# Mutating a nanobody against fructose-2,6-bisphosphatase

The target is fructose-2,6-bisphosphatase from Alphaproteobacteria.

Target sequence: MADVTIADHASPAARTGIITLARHGEPALSRKVRLNAPEYGAWWARYEVGGLKDGQSPPDGLIQIARDADVIIASTRRRAIETANAVVAGKAYAADEAFIEAPLPPPPWPTWIRMSPKRLGFFARFWWWFFDHHGGQETRAQAEVRADQVADRLIALADQGQDVLVLAHGFFNWMIARSLKRRGLTKLLDQGHGYWSLKRFRRT

Starting nanobody, numbered sequentially rather than by an antibody scheme: QLQLVESGGGLVQAGGSMRLSCAASRNIINYGMGWHRQAPGKQRELVAKIFLEFTKYADSVKGRFTISRDNTKNTVYLQMNSLKVEDTAVYYCAALDLPTLDYYWGQGTQVTVSS

The two are predicted to dock like this:
């Protein structure tokens, strides 16, 4: 009786860790243009390889979470790597392509329909999600599997008592969050979908 | 929140036609709307989807079924022609809220196609 019970009270793993999902900072690529669907495809390709807008500072809360985190993971996209470098202040992190954003093929629209990249991105995401418009890229179903696999990895780390910080993307972080909630984790904080925004979860 | 009520199901002979209706409790112009069906012992499957003027159909129903909507009545329709015994199922109306991606389901309506 002095074996496991007493050790559990003294163990750091007696509590579960917190999972934090953070969206990257503001990208440099200008959104002040009007595009048709094919032009949006080209614009998005530039977005996917681009970095952050100069002159940004991470929120203090995110910096503190990175300081306290036991494990830090970033998406391999440049905008996420630059976010991680700004947030972690030299602390080590792993870059992992499992955390990249879901693809965003342009909607299948006539070329005379033109709008801002923000509006086009909204509708492109809707076509990808609702109409399964994947253009030969990762499908919604495949992305849901990827999100489930990532969620299982994060939960395993948290169940070992580790605080985990993920620096990644708005939509795929939302998919991970959905998977965490289906697995019974409690949402502690949700700052929405803006740049630098956080979602935090713990097993209860 | 959004409530969906299907109607129009029943018994029909093979080769016949039937029209299903789905009344929504709110304006549906900004929802992705659809019909799904579940035959006995099978998993629920997509039949048709509509958003604005855009539609998508399952291969098994292309050319026979037509999805449409009337935004003034907050209603979505499924016109089913050239019905086959294998179309026998419970048909469910579904709605996807665009901003939240929350999904809503109706109670279902039985369609039985006799030979």
């Amino acid at each position: 009786m002095a074996d496991v019970t007493i050790a559990d009270h003294a163990s750091p793993a007696a509590r579960t860790g917190i999972i934090t999902l953070a969206r990257h900072g503001e990208p440099a690529l200008s959104r002040k243009v009007r595009l048709n669907a094919p032009e949006y495809g080209a614009w998005w390709a530039r977005y996917e390889v681009g970095g952050l807008k100069d002159g940004q500072s991470p929120p203090d809360g995110l910096i503190q979470i990175a300081r306290d985190a036991d494990v830090i993971i970033a998406s391999t996209r440049r905008r996420a790597i630059e976010t991680a470098n700004a947030v972690v202040a030299g602390k080590a992190y792993a870059a992992d392509e499992a955390f990249i954003e879901a693809p965003l093929p342009p909607p299948p629209w006539p070329t005379w329909i033109r709008m801002s990249p923000k509006r086009l991105g909204f509708f492109a995401r809707f076509w990808w999600w609702f109409f399964d418009h994947h253009g030969g890229q990762e499908t919604r179903a495949q992305a849901e599997v990827r999100a489930d696999q990532v969620a299982d990895r994060l939960i395993a780390l948290a169940d070992q008592g580790q605080d985990v910080l993920v620096l990644a993307h708005g939509f795929f972080n939302w998919m991970i969050a959905r998977s965490l909630k289906r697995r019974g984790l409690t949402k502690l904080l949700d700052q929405g979908h803006g740049y630098w925004s956080l979602k935090r979860f713990r097993r209860t | 929140q959004l409530q969906l009520v299907e109607s129009g199901g029943g018994l029909v002979q093979a080769g016949g036609s039937m029209r299903l209706s789905c009344a929504a409790s709110r304006n549906i112009i900004n929802y992705g709307m659809g019909w799904h069906r579940q035959a006995p012992g099978k998993q629920r499957e997509l039949v048709a989807k509509i958003f604005l003027e855009f539609t998508k159909y399952a291969d098994s129903v292309k050319g026979r079924f037509t999805i449409s909507r009337d935004n003034t009545k907050n209603t979505v329709y499924l016109q089913m022609n050239s019905l086959k015994v294998e179309d026998t199922a419970v048909y469910y109306c579904a709605a996807l809220d665009l901003p939240t991606l929350d999904y809503y389901w109706g109670q279902g309506t039985q369609v039985t196609v006799s030979s």

All structures and binding effects here are computed estimates, untested by experiment.

## L96V

Problem: I need a binder at least as good as the starting design. Does L96V clear that bar?

Solution: Yes, it is predicted to surpass it, and becomes the incumbent, the design to beat. In CDR3, leucine rests against the target's F126 and F130, while valine keeps only F130. Elsewhere, the binder's L101 picks up F126 and its Y103 gains a hydrogen bond to target R140. The shorter side chain may let the whole loop settle better.

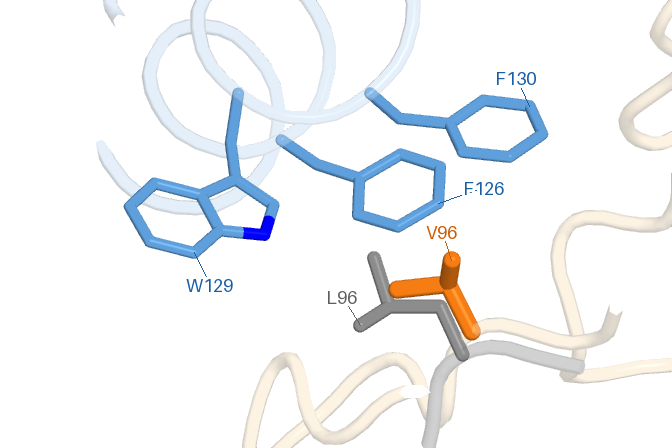
L96V, with the old side chain gray, the new one orange, and target residues F126, W129 and F130 blue. Each close-up shows one of several predicted models, with close polar atoms joined by dashes; a bond that most other predictions lack is treated as absent in the text.

## T100F

Problem: How does the T100F mutant stack up against the incumbent on binding?

Solution: It is predicted to fall behind. This CDR3 threonine only grazes the target's W174, and phenylalanine does the same, adding bulk without new packing. The contacts don't explain the loss.

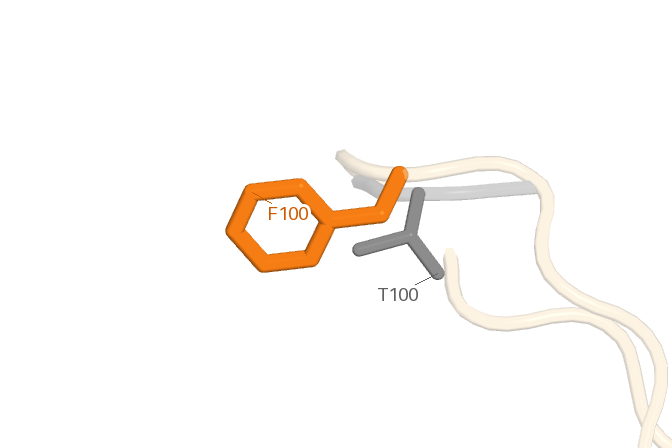
T100F, with no target residue near enough to draw.

## G32L

Problem: Does G32L reduce the binder's affinity for the target?

Solution: Yes, predicted affinity drops sharply. The CDR1 glycine sits just within reach of the target's F126 and F130, and with leucine there the binder cannot be placed reliably. There may be no room for a large side chain beside those rings.

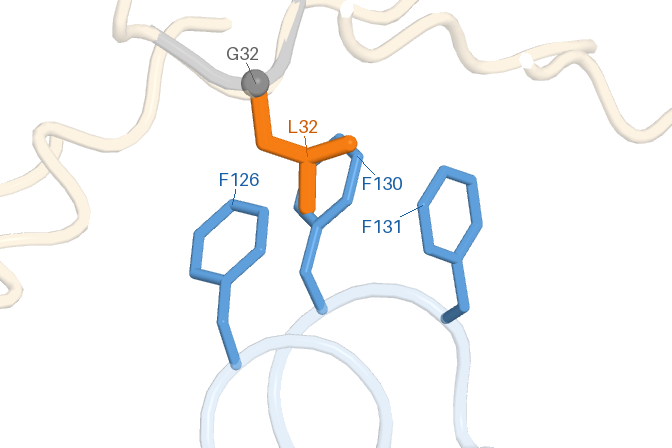
G32L laid onto the incumbent's pose, beside target F126, F130 and F131.

## G32Y

Problem: What's the likely effect of G32Y?

Solution: A large loss in binding is expected. Glycine's light touch on target F126 and F130 gives way to a complex with no dependable arrangement. Tyrosine can stack with phenylalanines, but only if it fits, and like leucine it is probably too big.

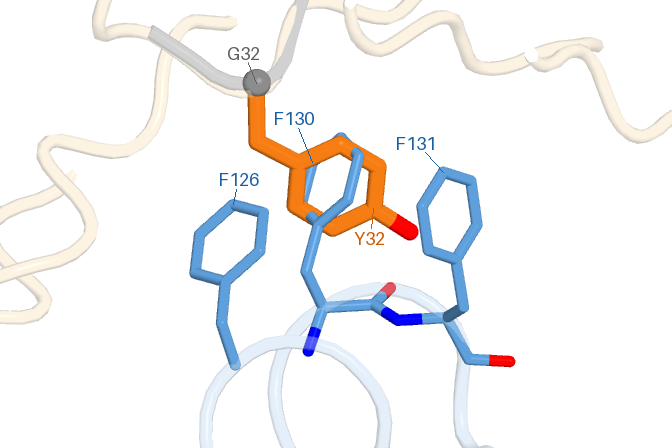
G32Y overlaid on the incumbent's pose, near target F126, F130 and F131.

## K49E

Problem: Is the K49E mutant at least as good a binder as the incumbent?

Solution: No, it is predicted to fall far short. In CDR2, K49 lies against the target's F130 and F131 and hydrogen-bonds to the F130 backbone. The mutant yields no trustworthy complex, plausibly because glutamate is shorter and, when charged, cannot donate a hydrogen bond to a backbone carbonyl.

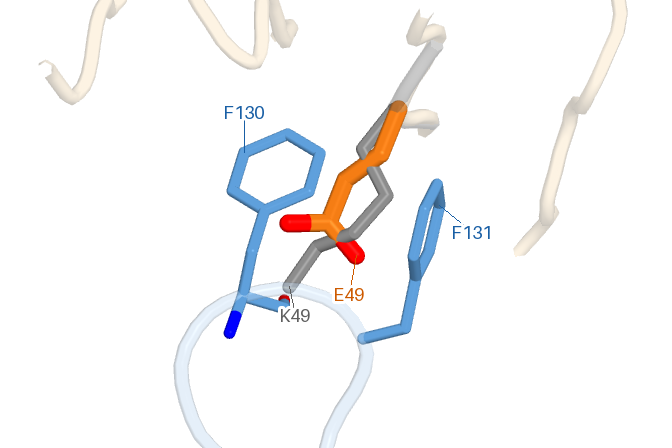
K49E placed on the incumbent's pose, with target F130 and F131.

## K49V and L101I

Problem: How does a mutant with K49V and L101I compare with the incumbent?

Solution: It lands far behind in predicted binding. Valine cannot make K49's hydrogen bond to target F130. Isoleucine reshapes L101, a CDR3 residue that nestles among the target's F126, W129, F171 and W174 and bonds to W129 through its own backbone. The mutant's placement is too uncertain to read new contacts, and the blame cannot be divided between the mutations.

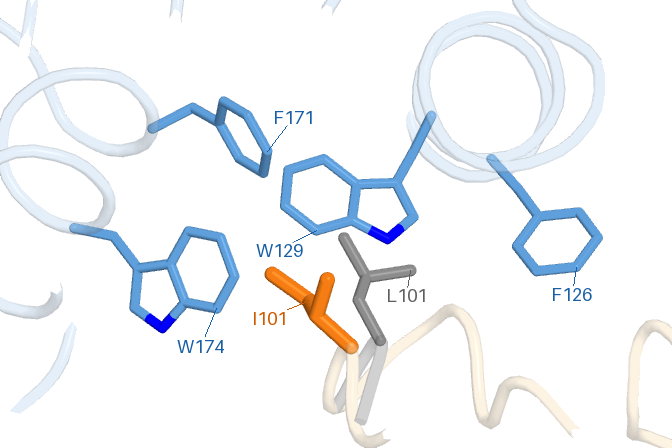
L101I laid onto the incumbent's pose, among target F126, W129, F171 and W174.

## T100V

Problem: Does T100V weaken binding?

Solution: Yes, the prediction is weaker binding. Valine trades threonine's hydroxyl for a methyl group and still only skims target W174. The contacts offer no explanation, but since phenylalanine also loses here, this position may prefer a polar group that can face water.

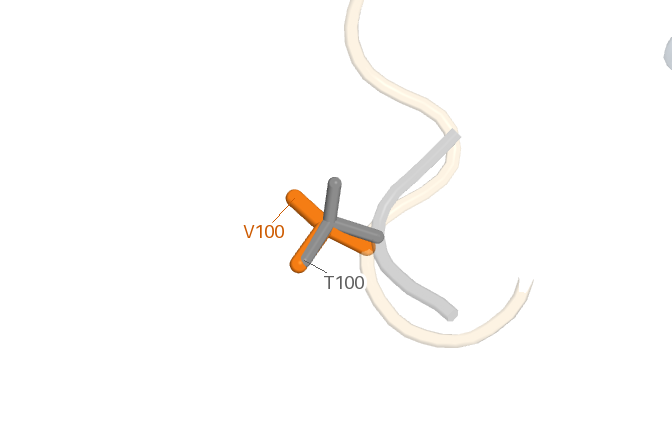
T100V, with no target residue close enough to show.

## L98R

Problem: What is L98R likely to do?

Solution: No real change in binding is expected, so the incumbent stays. In CDR3, leucine leans on the target's F122 and F126, whereas arginine meets F123 and F126. Its long stem and flat charged tip can both lie along aromatic rings, which may let it stand in for leucine.

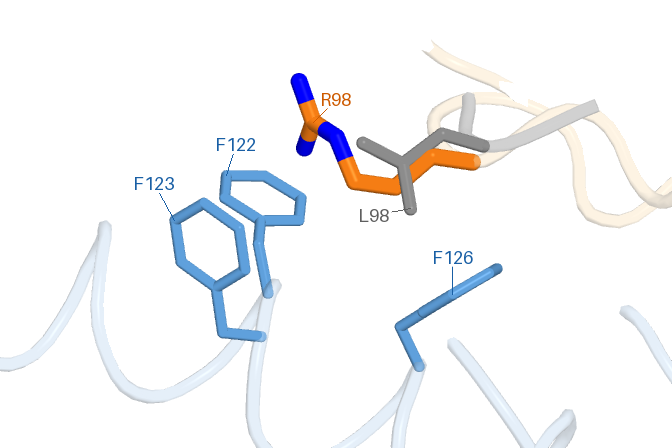
L98R beside target F122, F123 and F126.

## L98P and L101F

Problem: I need to at least match the incumbent. Do L98P and L101F together manage that?

Solution: Yes, predicted binding is about equal, though neither mutation is carried forward. Proline keeps leucine's contacts with target F122 and F126, and the binder's neighboring P99 now meets F122. F101 retains the target's F126, W129, F171 and W174 and adds R125, but the backbone hydrogen bond to W129 is gone. Gains and losses may cancel, or each mutation may simply be tolerated.

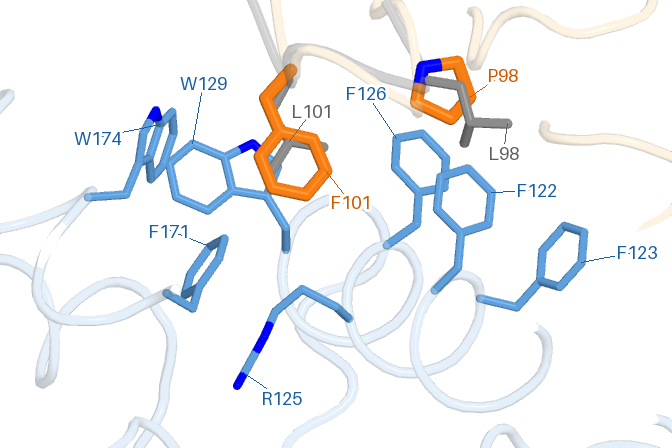
L98P and L101F with target F122, F123, R125, F126, W129, F171 and W174.

## K56F

Problem: Where does K56F stand against the incumbent?

Solution: Behind it, in modeled binding. This CDR2 lysine both touches the target's F131 and hydrogen-bonds to its backbone. Phenylalanine preserves the contact but has no donor on its side chain, so the missing bond is the likely cost.

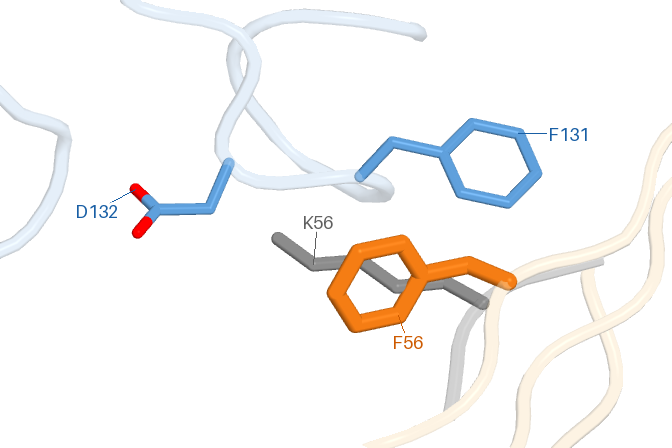
K56F next to target F131 and D132.

## K49I

Problem: Does K49I lower affinity?

Solution: Yes, computed affinity falls steeply. Lysine's hold on target F130 and F131 is replaced by no clear binding mode. Isoleucine is hydrophobic enough for those rings, which suggests that lysine's reach and its bond to the backbone are what matter.

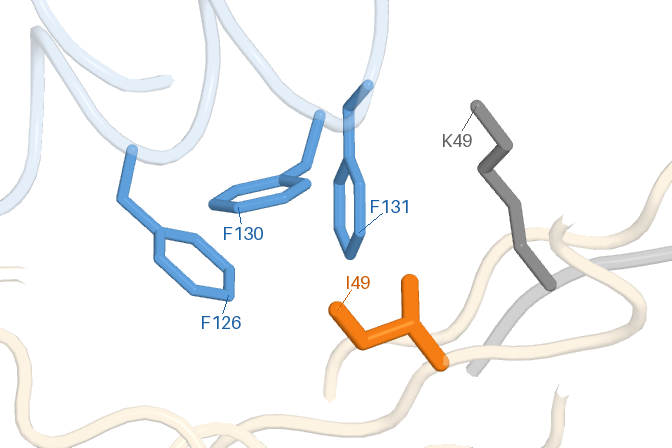
K49I overlaid on the incumbent's pose, near target F126, F130 and F131.

## Y103S

Problem: What should we expect from Y103S?

Solution: A predicted gain in binding, which makes this mutant the incumbent. The CDR3 tyrosine lies against target R140 and hydrogen-bonds to it, while serine makes no lasting contact with the target. The contacts don't account for the improvement. Perhaps holding the large ring against R140 costs more than it returns.

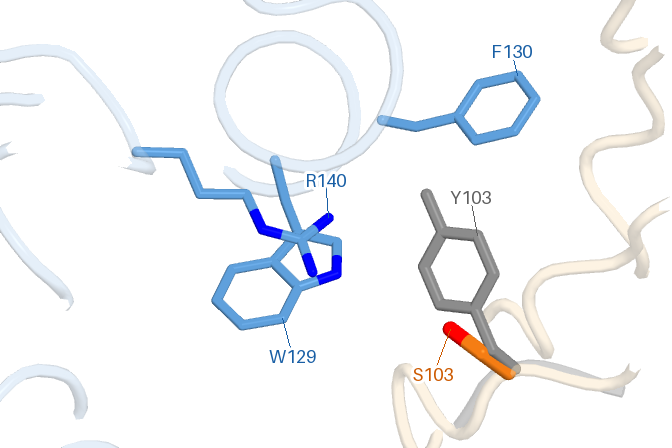
Y103S with target W129, F130 and R140.

## F54V and V96D

Problem: Does a mutant carrying F54V and V96D meet the incumbent's standard?

Solution: No, it is predicted to miss by a wide margin. In CDR2, F54 spans the target's W109, W127 and F131, but valine reaches only F131. At position 96, aspartate still touches target F130, now putting a charge against a nonpolar ring. Lost packing and a partly buried charge could each hurt, and this mutant doesn't separate them.

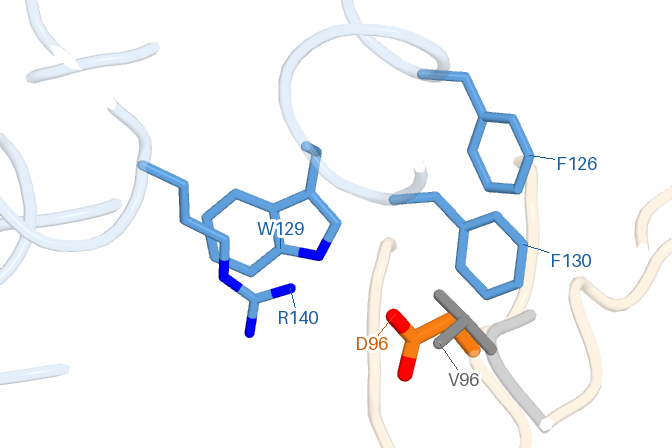
V96D near target F126, W129, F130 and R140.

## V96I

Problem: How does V96I measure up to the incumbent?

Solution: It trails in predicted binding. Isoleucine keeps valine's contact with target F130 and adds W129, so touching more of the target is no guarantee of a better fit. With both leucine and isoleucine behind valine, the position seems to suit a compact side chain.

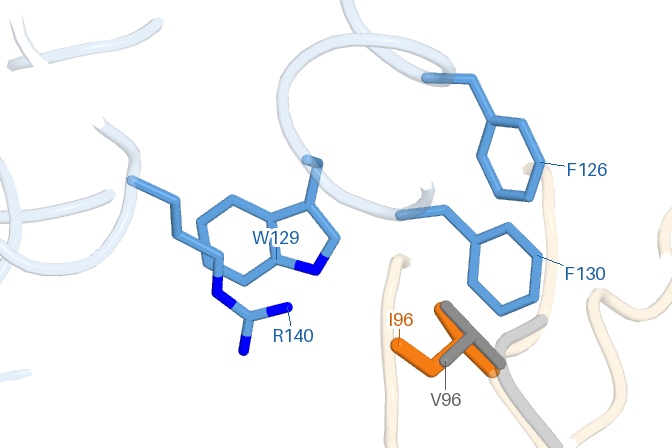
V96I beside target F126, W129, F130 and R140.

## F54W and P99A

Problem: Do F54W and P99A together reduce affinity?

Solution: No, they raise predicted affinity, and this mutant becomes the incumbent. Tryptophan meets the same target residues as phenylalanine, W109, W127 and F131, with a broader ring. In CDR3, alanine brushes target F122 where proline has no consistent contact, and the binder's L98 gains target F123. Wider aromatic packing, a less constrained loop or both could be responsible.

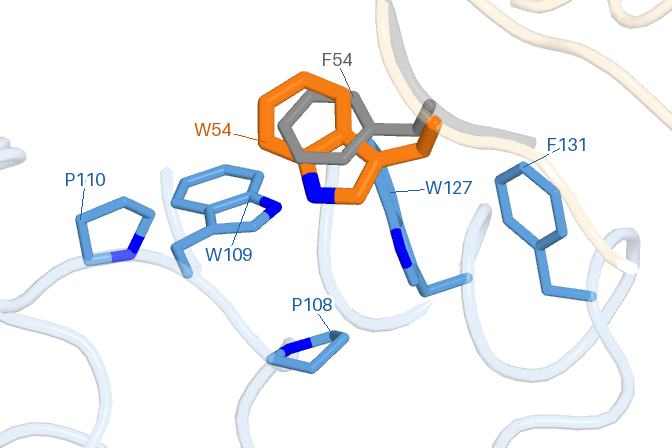
F54W among target P108, W109, P110, W127 and F131.

## F51V

Problem: What's the likely consequence of F51V?

Solution: A large predicted loss in binding. The ring of F51, in CDR2, sits amid the target's F126, W127, F130 and F131. With valine, the nanobody finds no convincing position, probably because so small a side chain cannot bridge that aromatic cluster.

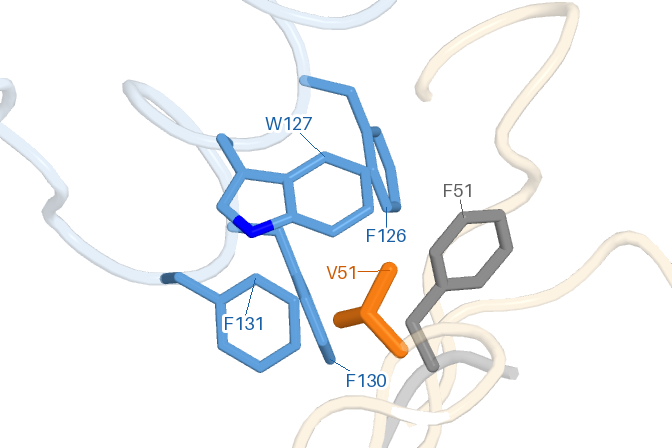
F51V placed on the incumbent's pose, with target F126, W127, F130 and F131.

## K49Y and L101V

Problem: I need a binder no worse than the incumbent. Does combining K49Y and L101V deliver one?

Solution: No, modeled binding is far worse. Tyrosine replaces the flexible lysine that bonds to target F130, and valine shortens the leucine that reaches target F126, W129, F171 and W174. No reliable complex emerges. The single mutations at K49 suggest that losing lysine could be enough, leaving the share of L101V unknown.

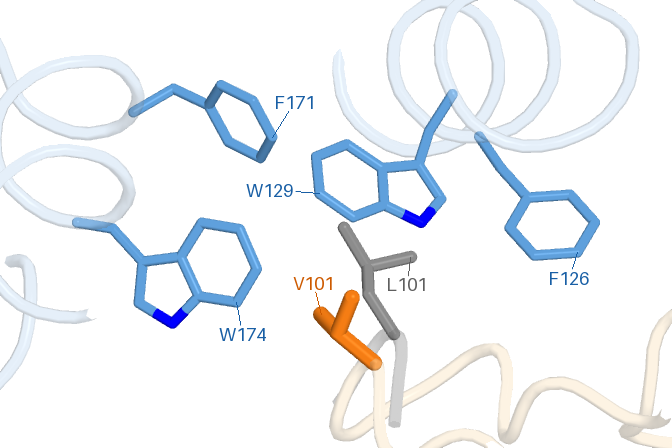
L101V laid onto the incumbent's pose, among target F126, W129, F171 and W174.

## L96V, Y103S, F54W and P99A together

The best design overall carries these four mutations. It is predicted to bind far better than the start, and its interface is modeled with confidence.

Final sequence: QLQLVESGGGLVQAGGSMRLSCAASRNIINYGMGWHRQAPGKQRELVAKIFLEWTKYADSVKGRFTISRDNTKNTVYLQMNSLKVEDTAVYYCAAVDLATLDSYWGQGTQVTVSS

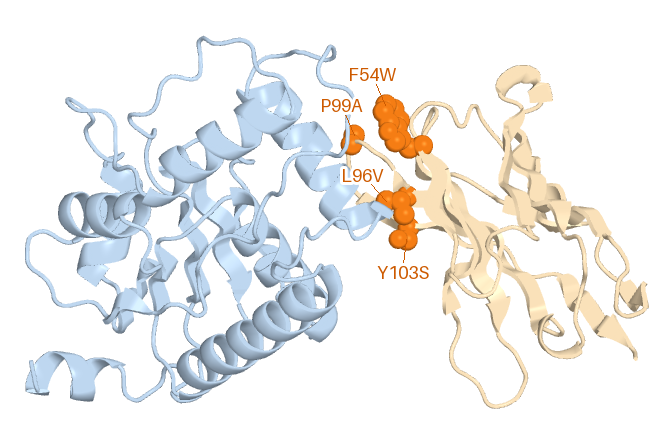
The whole final complex, with the target pale blue, the binder pale orange and the side chains that differ from the start as orange spheres.

## What this target wants

The target offers a largely helical, aromatic surface built from F122, F123, F126, W127, W129, F130, F131, F171 and W174, joined by W109 from a loop. The predictions favor covering it with well-fitted nonpolar groups while hydrogen-bonding to its backbone.

In the binder's CDR2, that means phenylalanine at 51, a large aromatic at 54, and lysines at 49 and 56 to reach the backbone of target F130 and F131. In CDR3, the predictions favor a compact valine at 96 and a sizable hydrophobic residue at 101, where leucine serves and phenylalanine is tolerated alongside L98P. Position 98 contributes packing but is more forgiving. Serine is preferred to tyrosine at 103, and alanine at 99 is supported only in company with W54.

The predictions argue most strongly against replacing the binder's K49, shrinking F51, putting bulk at G32, or pairing a small residue at 54 with a charge at 96. They also disfavor making T100 or K56 hydrophobic, even against a surface as greasy as this one.